# Minibinder variants against a DUF1850 domain-containing protein

The target is a DUF1850 domain-containing protein from Pseudomonadota.

Target sequence: MNAICLLIAGVVHSSLTGQAFTLLWEHSVEKTRWEERYRIVGDRLELIEARVQGLGAGMEPAANAIMDQGWWKWKPERERLSELQLRFSTYAADYRICWPERCAALGSLLDGSLVNGDIVELRPCAAGAAQGAQR

Starting binder: DDESVEWVYFHYLGIPLEIEFTSKESLEEIFKKVEKEVKKKVPKKYRKEAIKEAKKAVEKFLKRR

This is the structural model for those sequences.
Amino acid sequence: MNAICLLIAGVVHSSLTGQAFTLLWEHSVEKTRWEERYRIVGDRLELIEARVQGLGAGMEPAANAIMDQGWWKWKPERERLSELQLRFSTYAADYRICWPERCAALGSLLDGSLVNGDIVELRPCAAGAAQGAQR
Amino acid sequence: DDESVEWVYFHYLGIPLEIEFTSKESLEEIFKKVEKEVKKKVPKKYRKEAIKEAKKAVEKFLKRR
């Protein structure tokens, strides 16, 4: 059973069961809302669609983007990501994750361990991986 | 294609930085791509720190390969 593991410094803090998830955040400079939908394929992440809401100063959409109900949407080139690396800042980006069970703020899923400047890694894993790492 | 394409995907201040490279590229070549990506997407004020952090993300990725 597939999941997304959330790691800090190689230690798994949460495992979110599912085959897909959406990462939501704010571009801290332009103040635009971003969403990326991912599917888990084997040990990799496939980015299905990216979309951006808002008109940041100097921002131009990708050449293949379409406008849909206030969102610029595009399908990025196919890529196989092994992980996402997100540098945490206490008051920036406002990361949230939605997976089949629910949506939550990134910080709430990391059990108070998050320190400004920490790198949060998102990687495919087997469900229950965090439970096996405790001892 | 005889060489695999890899991506390092790293966020700095909610700015997505995407570094595409192949197994043929040296670390120096990949670091030049980091600098180009940051210059393209990150305001001048934050570029120095963003480059430093993105290079670390690349190095971390490469250690796992």
């Amino acid at each position: 059973m597939n999941a997304i593991c959330l790691l800090i410094a190689g230690v798994v803090h949460s495992s979110l069961t599912g085959q897909a998830f959406t990462l939501l955040w704010e571009h801290s400079v332009e103040k635009t809302r971003w969403e990326e939908r991912y599917r888990i394929v084997g040990d990799r992440l496939e980015l299905i669609e990216a979309r951006v809401q808002g008109l940041g100063a100097g921002m131009e959409p990708a050449a293949n983007a379409i406008m849909d109900q206030g969102w610029w949407k595009w399908k990025p080139e196919r890529e196989r990501l092994s992980e996402l690396q997100l540098r945490f800042s206490t008051y920036a980006a406002d990361y949230r994750i939605c997976w089949p069970e629910r949506c939550a703020a990134l910080g709430s899923l990391l059990d108070g361990s998050l320190v400004n400047g920490d790198i949060v890694e998102l990687r495919p894993c087997a469900a229950g991986a965090a439970q096996g790492a405790q001892r | 294609d005889d060489e695999s394409v890899e991506w390092v995907y790293f966020h700095y201040l909610g700015i997505p930085l995407e570094i595409e490279f192949t197994s043929k590229e040296s670390l120096e070549e990949i670091f030049k791509k980091v600098e180009k990506e940051v210059k393209k997407k990150v305001p001048k004020k934050y570029r120095k720190e963003a480059i430093k952090e993105a290079k670390k993300a690349v190095e971390k990725f490469l250690k796992r390969r």

All structures and outcomes here are computed predictions, not measurements.

## The binder's second helix and first strand

Q: Binder Arg64 forms salt bridges with target Glu83 and Glu121, close to the like-charged Arg123. What does changing arginine 64 to methionine do?

A: It is predicted to be harmful, so the starting design remains the running best. Met64 only grazes target Arg123. Losing the salt bridges probably costs more than relieving the repulsion gains.

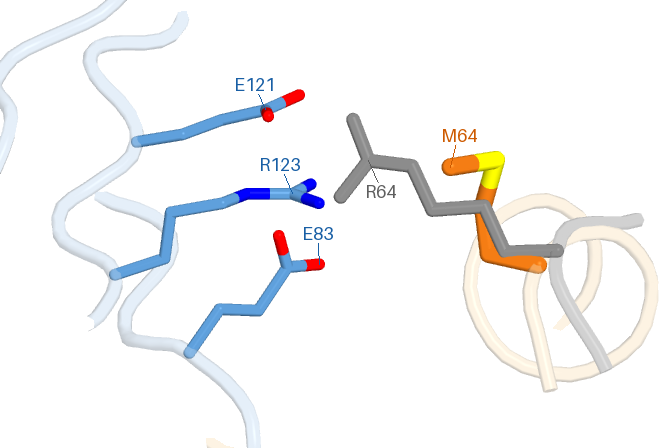
Arginine 64 to methionine near target Glu83, Glu121 and Arg123, with the old side chain gray, the new one orange and target residues blue. These views use one predicted model apiece and draw its polar contacts as dashes; the description keeps to bonds found in a majority of the models.

Q: Binder Glu6 has no steady target contact. How does glutamate 6 to tyrosine fare?

A: It comes out far behind in the prediction and is dropped. Tyr6 rests against target Ser82, and binder Trp7 gains backbone hydrogen bonds with target Ser82 and Glu83. These added contacts do not explain the setback.

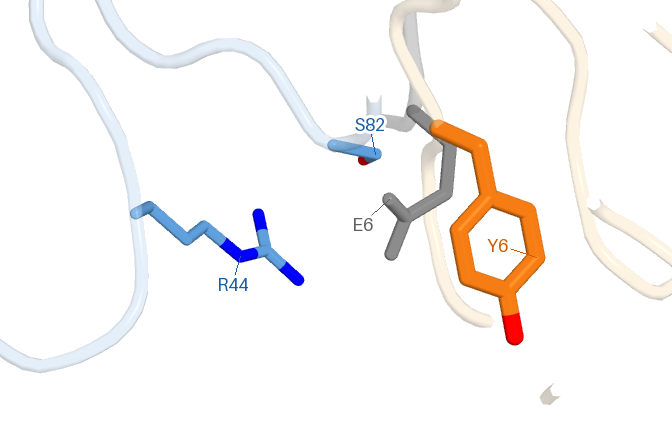
Glutamate 6 to tyrosine, with target Arg44 and Ser82.

Q: Binder Tyr9 hydrogen-bonds to target Glu36, lies against Leu81 and Leu84, and pairs its backbone with Gln85. What about tyrosine 9 to phenylalanine?

A: The variant is less likely to bind, by the model, and is set aside. Phe9 keeps the leucine contacts and reaches target Leu47 and Arg78, but has no hydroxyl for Glu36. That missing bond is the likely cost.

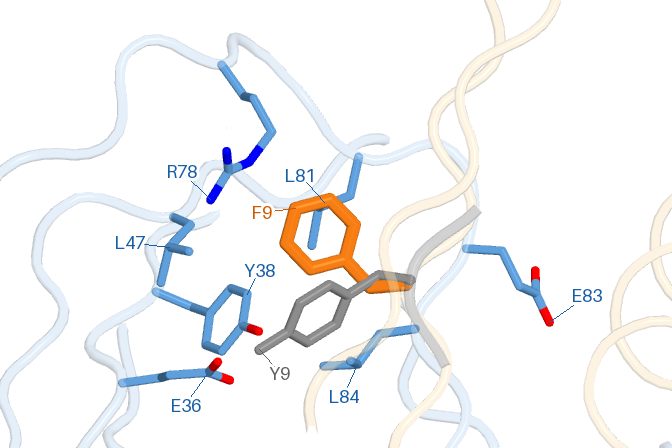
Tyrosine 9 to phenylalanine, with target Glu36, Leu47, Arg78, Leu81 and Leu84.

Q: Binder Phe10 sits against target Gln85, Arg87 and Ile119, while binder Arg64 bridges target Glu83 and Glu121. What follows from phenylalanine 10 to lysine with arginine 64 to glutamate?

A: The pair is computed to be highly unfavorable and is discarded. The binder cannot be placed reliably. Each new charge would face like charges on the target, so either could contribute.

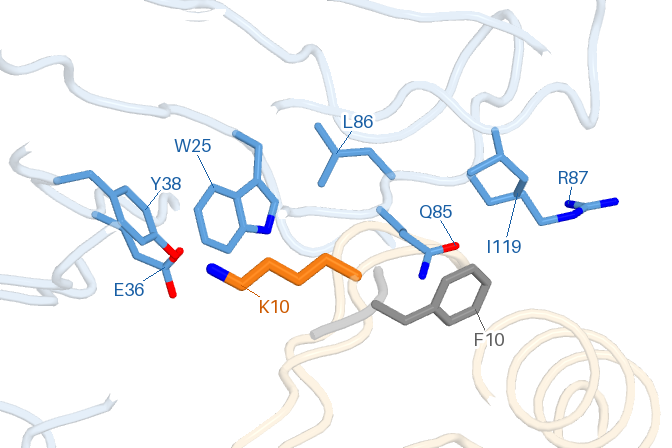
Phenylalanine 10 to lysine, overlaid on the earlier design's pose, with target Gln85, Arg87 and Ile119.

## Around target Gln85 and Arg87

Q: Binder Lys60 forms a salt bridge with target Glu121. What is the effect of lysine 60 to serine?

A: It is predicted to be helpful, and the variant becomes the running best. Ser60 only brushes target Gln85 and Glu121. The contacts offer no clear reason, though a short side chain may let the helix settle more easily.

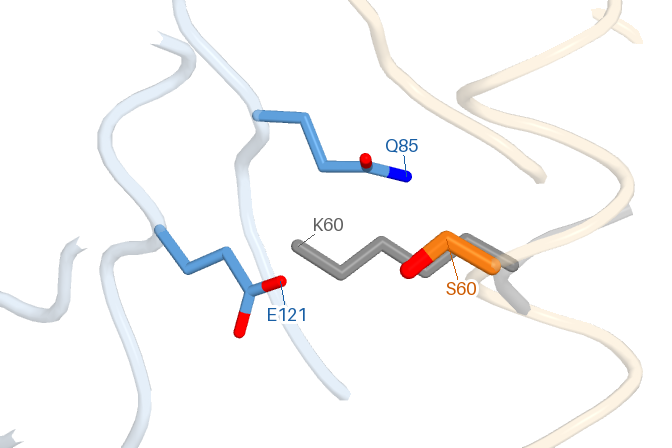
Lysine 60 to serine, with target Gln85 and Glu121.

Q: Binder Lys45 has no steady target contact, and Ser60 lightly touches target Gln85 and Glu121. How does lysine 45 to glutamate fare alongside serine 60 to lysine?

A: The prediction puts this variant far behind, so Lys45 and Ser60 stay. Glu45 makes no steady contact, and Lys60 skims target Ala9 and Ile119 without regaining its salt bridge. Binder Glu49 also loses its bridge to target Arg87. The returning lysine may explain part of the drop, but Glu45's share is unknown.

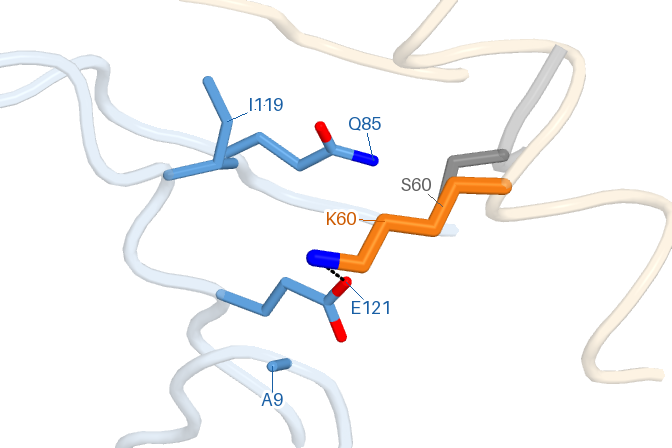
Serine 60 to lysine, with target Ala9, Gln85, Ile119 and Glu121.

Q: Binder Tyr9 bonds to target Glu36 and touches Arg78, Leu81 and Leu84, while binder Phe61 leans on target Glu83. What happens with tyrosine 9 to serine and phenylalanine 61 to valine?

A: The model makes binding much less likely, and neither is kept. Val61 still meets target Glu83, but Ser9 packs against only Leu81 and loses the Glu36 bond. Removing both rings probably leaves the interface underfilled.

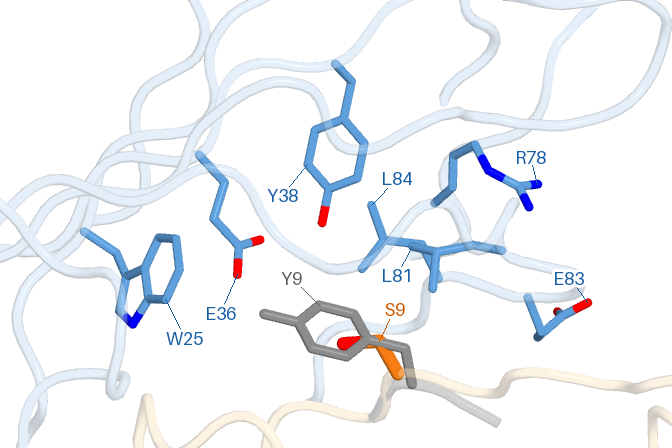
Tyrosine 9 to serine, with target Glu36, Arg78, Leu81 and Leu84.

Q: Binder Ala57 makes a hydrogen bond through its backbone to target Gln85. What does alanine 57 to valine do?

A: It is predicted to be very harmful, and alanine stays. Val57 loses that bond and makes only glancing contact with target Gln85 and Ile119. Its branched side chain may prevent the helix from approaching closely.

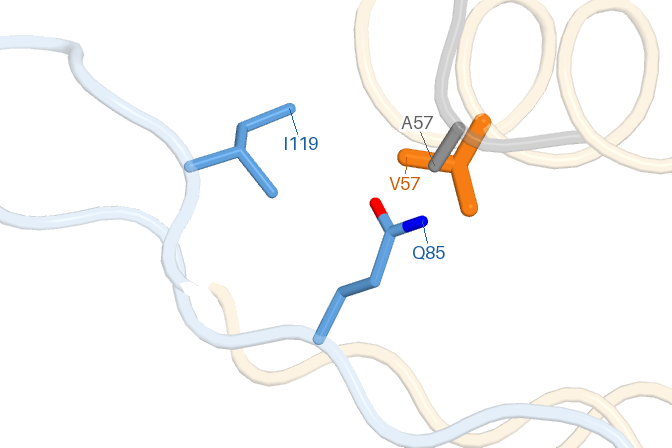
Alanine 57 to valine, with target Gln85 and Ile119.

Q: Binder Tyr9 bonds to target Glu36, and binder Glu53 forms a salt bridge with target Arg87. What comes of tyrosine 9 to phenylalanine plus glutamate 53 to lysine?

A: This variant comes out far behind in the prediction and is dropped. No dependable binding arrangement emerges. Phe9 was already unfavorable alone, and a lysine facing target Arg87 plausibly adds repulsion.

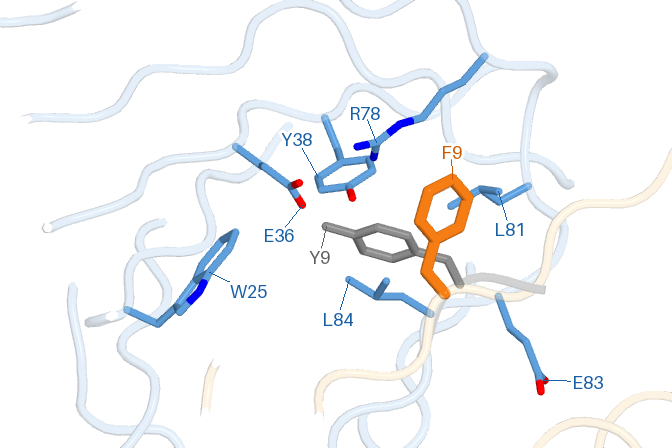
Tyrosine 9 to phenylalanine, with target Glu36, Arg78, Leu81 and Leu84.

## The binder's strands

Q: Binder Trp7 lies against target Arg78, Glu79 and Leu81. How does tryptophan 7 to valine fare?

A: It is computed to be favorable and joins Ser60 in the running best. Val7 retains the contacts with target Glu79 and Leu81, while binder Tyr9 stops packing against target Glu36 but keeps its hydrogen bond. Valine suits a strand and may supply all the bulk needed here.

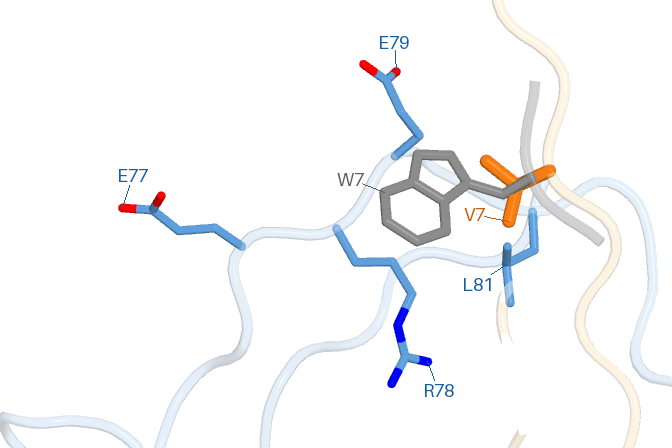
Tryptophan 7 to valine, with target Arg78, Glu79 and Leu81.

Q: Binder Pro16 rests on target Trp25, and binder Glu18 forms a salt bridge with target Arg78. What about proline 16 to isoleucine with glutamate 18 to phenylalanine?

A: The variant is far less likely to bind, by the model, and is discarded. Its position on the target is uncertain. Losing proline's backbone constraint, the salt bridge, or both could be responsible.

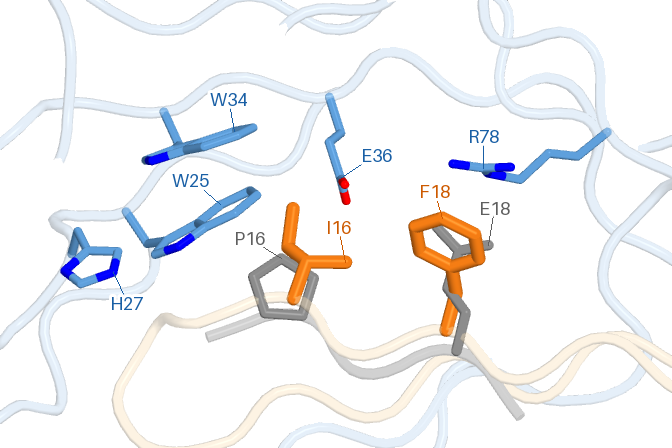
Proline 16 to isoleucine and glutamate 18 to phenylalanine, with target Trp25, His27 and Arg78.

Q: Binder Glu20 sits near the like-charged target Glu79. What does glutamate 20 to arginine do?

A: It is computed to be strongly unfavorable, leaving the running best unchanged. Arg20 does form a salt bridge with target Glu79, and binder Val5 and Glu6 gain contacts with target Arg44. Nothing in these contacts accounts for the result.

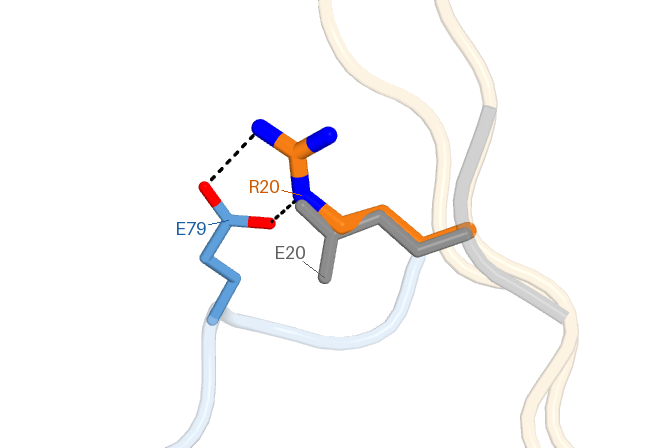
Glutamate 20 to arginine, with target Glu79.

Q: Binder His11 nestles among target Trp25, Leu86 and Tyr95, hydrogen-bonds to Tyr95, and pairs its backbone with Gln85 and Arg87. What is the effect of histidine 11 to tyrosine?

A: It is predicted to be very harmful, so histidine stays. Tyr11 reaches target Leu23 and Leu84 and bonds to Glu36 and Tyr38, but loses the Tyr95 bond. The pocket may suit histidine's smaller ring and the placement of its nitrogens.

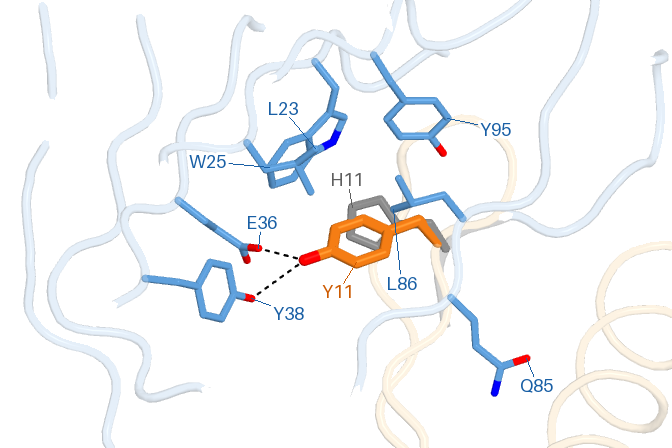
Histidine 11 to tyrosine, with target Leu23, Trp25, Glu36, Tyr38, Leu86 and Tyr95.

Q: Binder Tyr9 still bonds to target Glu36 and touches Arg78, Leu81 and Leu84. How does tyrosine 9 to threonine fare?

A: It comes out behind in the prediction and is not kept. Thr9 holds the leucine contacts but loses target Arg78 and Glu36. Phenylalanine lacks the hydroxyl and serine and threonine lack the reach, which suggests this position needs both.

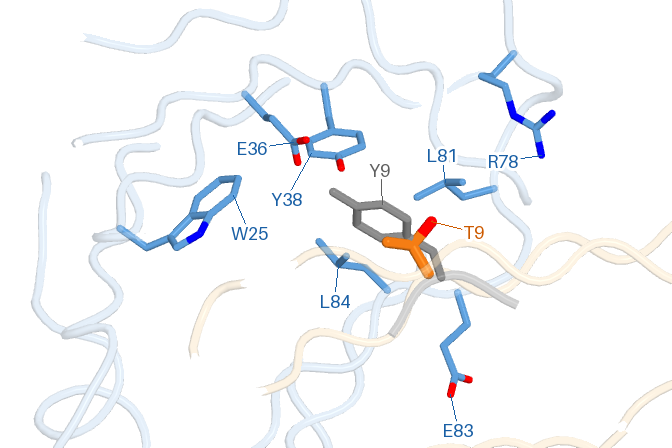
Tyrosine 9 to threonine, with target Glu36, Arg78, Leu81 and Leu84.

## The second helix and its neighbors

Q: Binder Arg47 has no steady target contact. What happens with arginine 47 to glutamine?

A: Binding becomes much less likely, by the model, and arginine stays. Gln47 makes no steady contact either, although binder Val5 and Glu6 pick up target Arg44. The interface does not explain the drop, which might reflect the binder's own fold or charge.

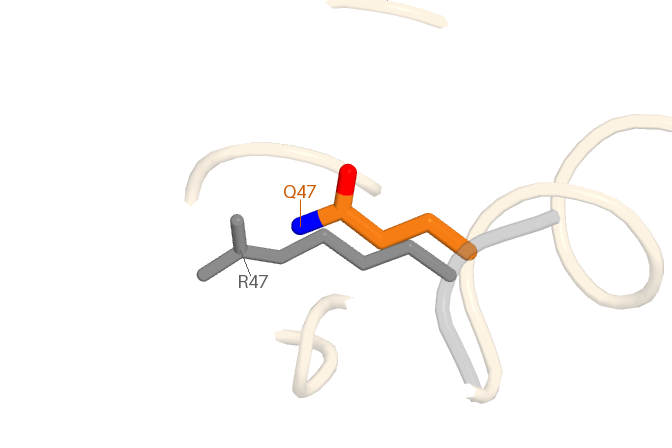
Arginine 47 to glutamine, with no target residue near enough to draw.

Q: Binder Ala57 has its backbone bonded to target Gln85. What does alanine 57 to proline do?

A: This substitution is computed to be highly unfavorable and is dropped. Pro57 touches target Gln85 without the bond, and binder Phe61 loses contact with target Glu83. Proline can distort a helix and, like valine, may be too bulky for this close approach.

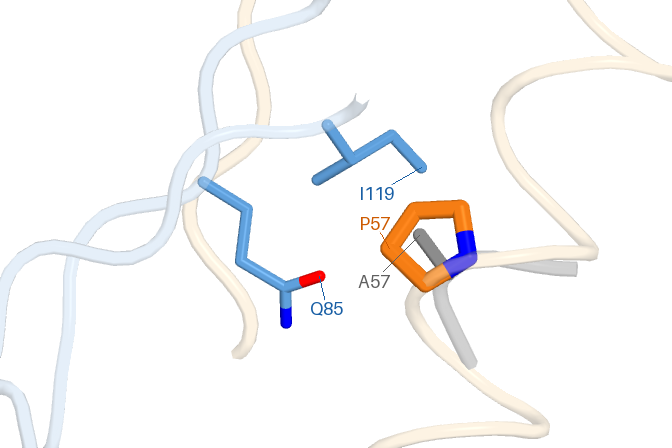
Alanine 57 to proline, with target Gln85 and Ile119.

Q: Binder Glu20 lies near target Glu79, and binder Arg65 hydrogen-bonds to target Ser82. What follows from glutamate 20 to arginine with arginine 65 to tyrosine?

A: The pair comes out ahead in the prediction and becomes the running best. Arg20 forms a salt bridge with target Glu79, while Tyr65 lies across target Ser82 and Glu83 and hydrogen-bonds to Glu83. Since Arg20 alone fared far worse, Tyr65 appears to make the difference, perhaps by anchoring the binder's tail. Whether it needs Arg20 is untested.

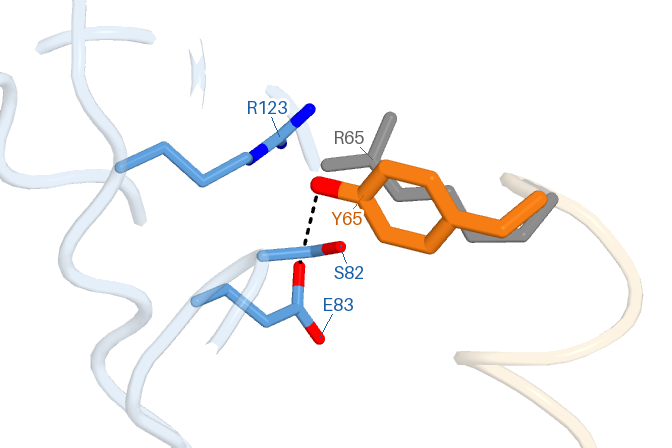
Arginine 65 to tyrosine, with target Ser82, Glu83 and Arg123.

## The whole interface

The overall best design carries Val7, Arg20, Ser60 and Tyr65. By the model, it is far more likely to bind than the starting design, and its interface is confidently predicted.

Final binder: DDESVEVVYFHYLGIPLEIRFTSKESLEEIFKKVEKEVKKKVPKKYRKEAIKEAKKAVESFLKRY

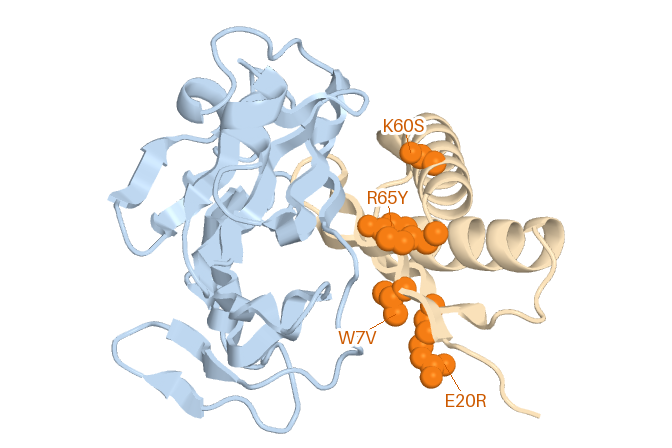
The final complex, with the target pale blue, the binder pale orange and side chains that differ from the start as orange spheres.

The predictions favor a binder strand paired with the backbone of target Gln85 and Arg87. Along it, they favor a compact valine at 7, tyrosine at 9 to reach target Glu36, and histidine at 11 to bond with target Tyr95. Binder Phe10 and Pro16 supply packing, though each was replaced only alongside another substitution.

On the helix, the model prefers small residues, alanine at 57 and serine at 60, followed by arginine at 64 for target Glu83 and Glu121. The best design also sets binder Glu18 against target Arg78 and binder Glu49 and Glu53 against target Arg87. Tyrosine at 65 is favored in combination with arginine at 20.

The predictions argue against extra bulk at binder positions 11 and 57, removing Tyr9's ring or hydroxyl, and probably placing lysine opposite target Arg87. They also caution against assuming that an added contact helps, or that a residue without steady target contact is free to change.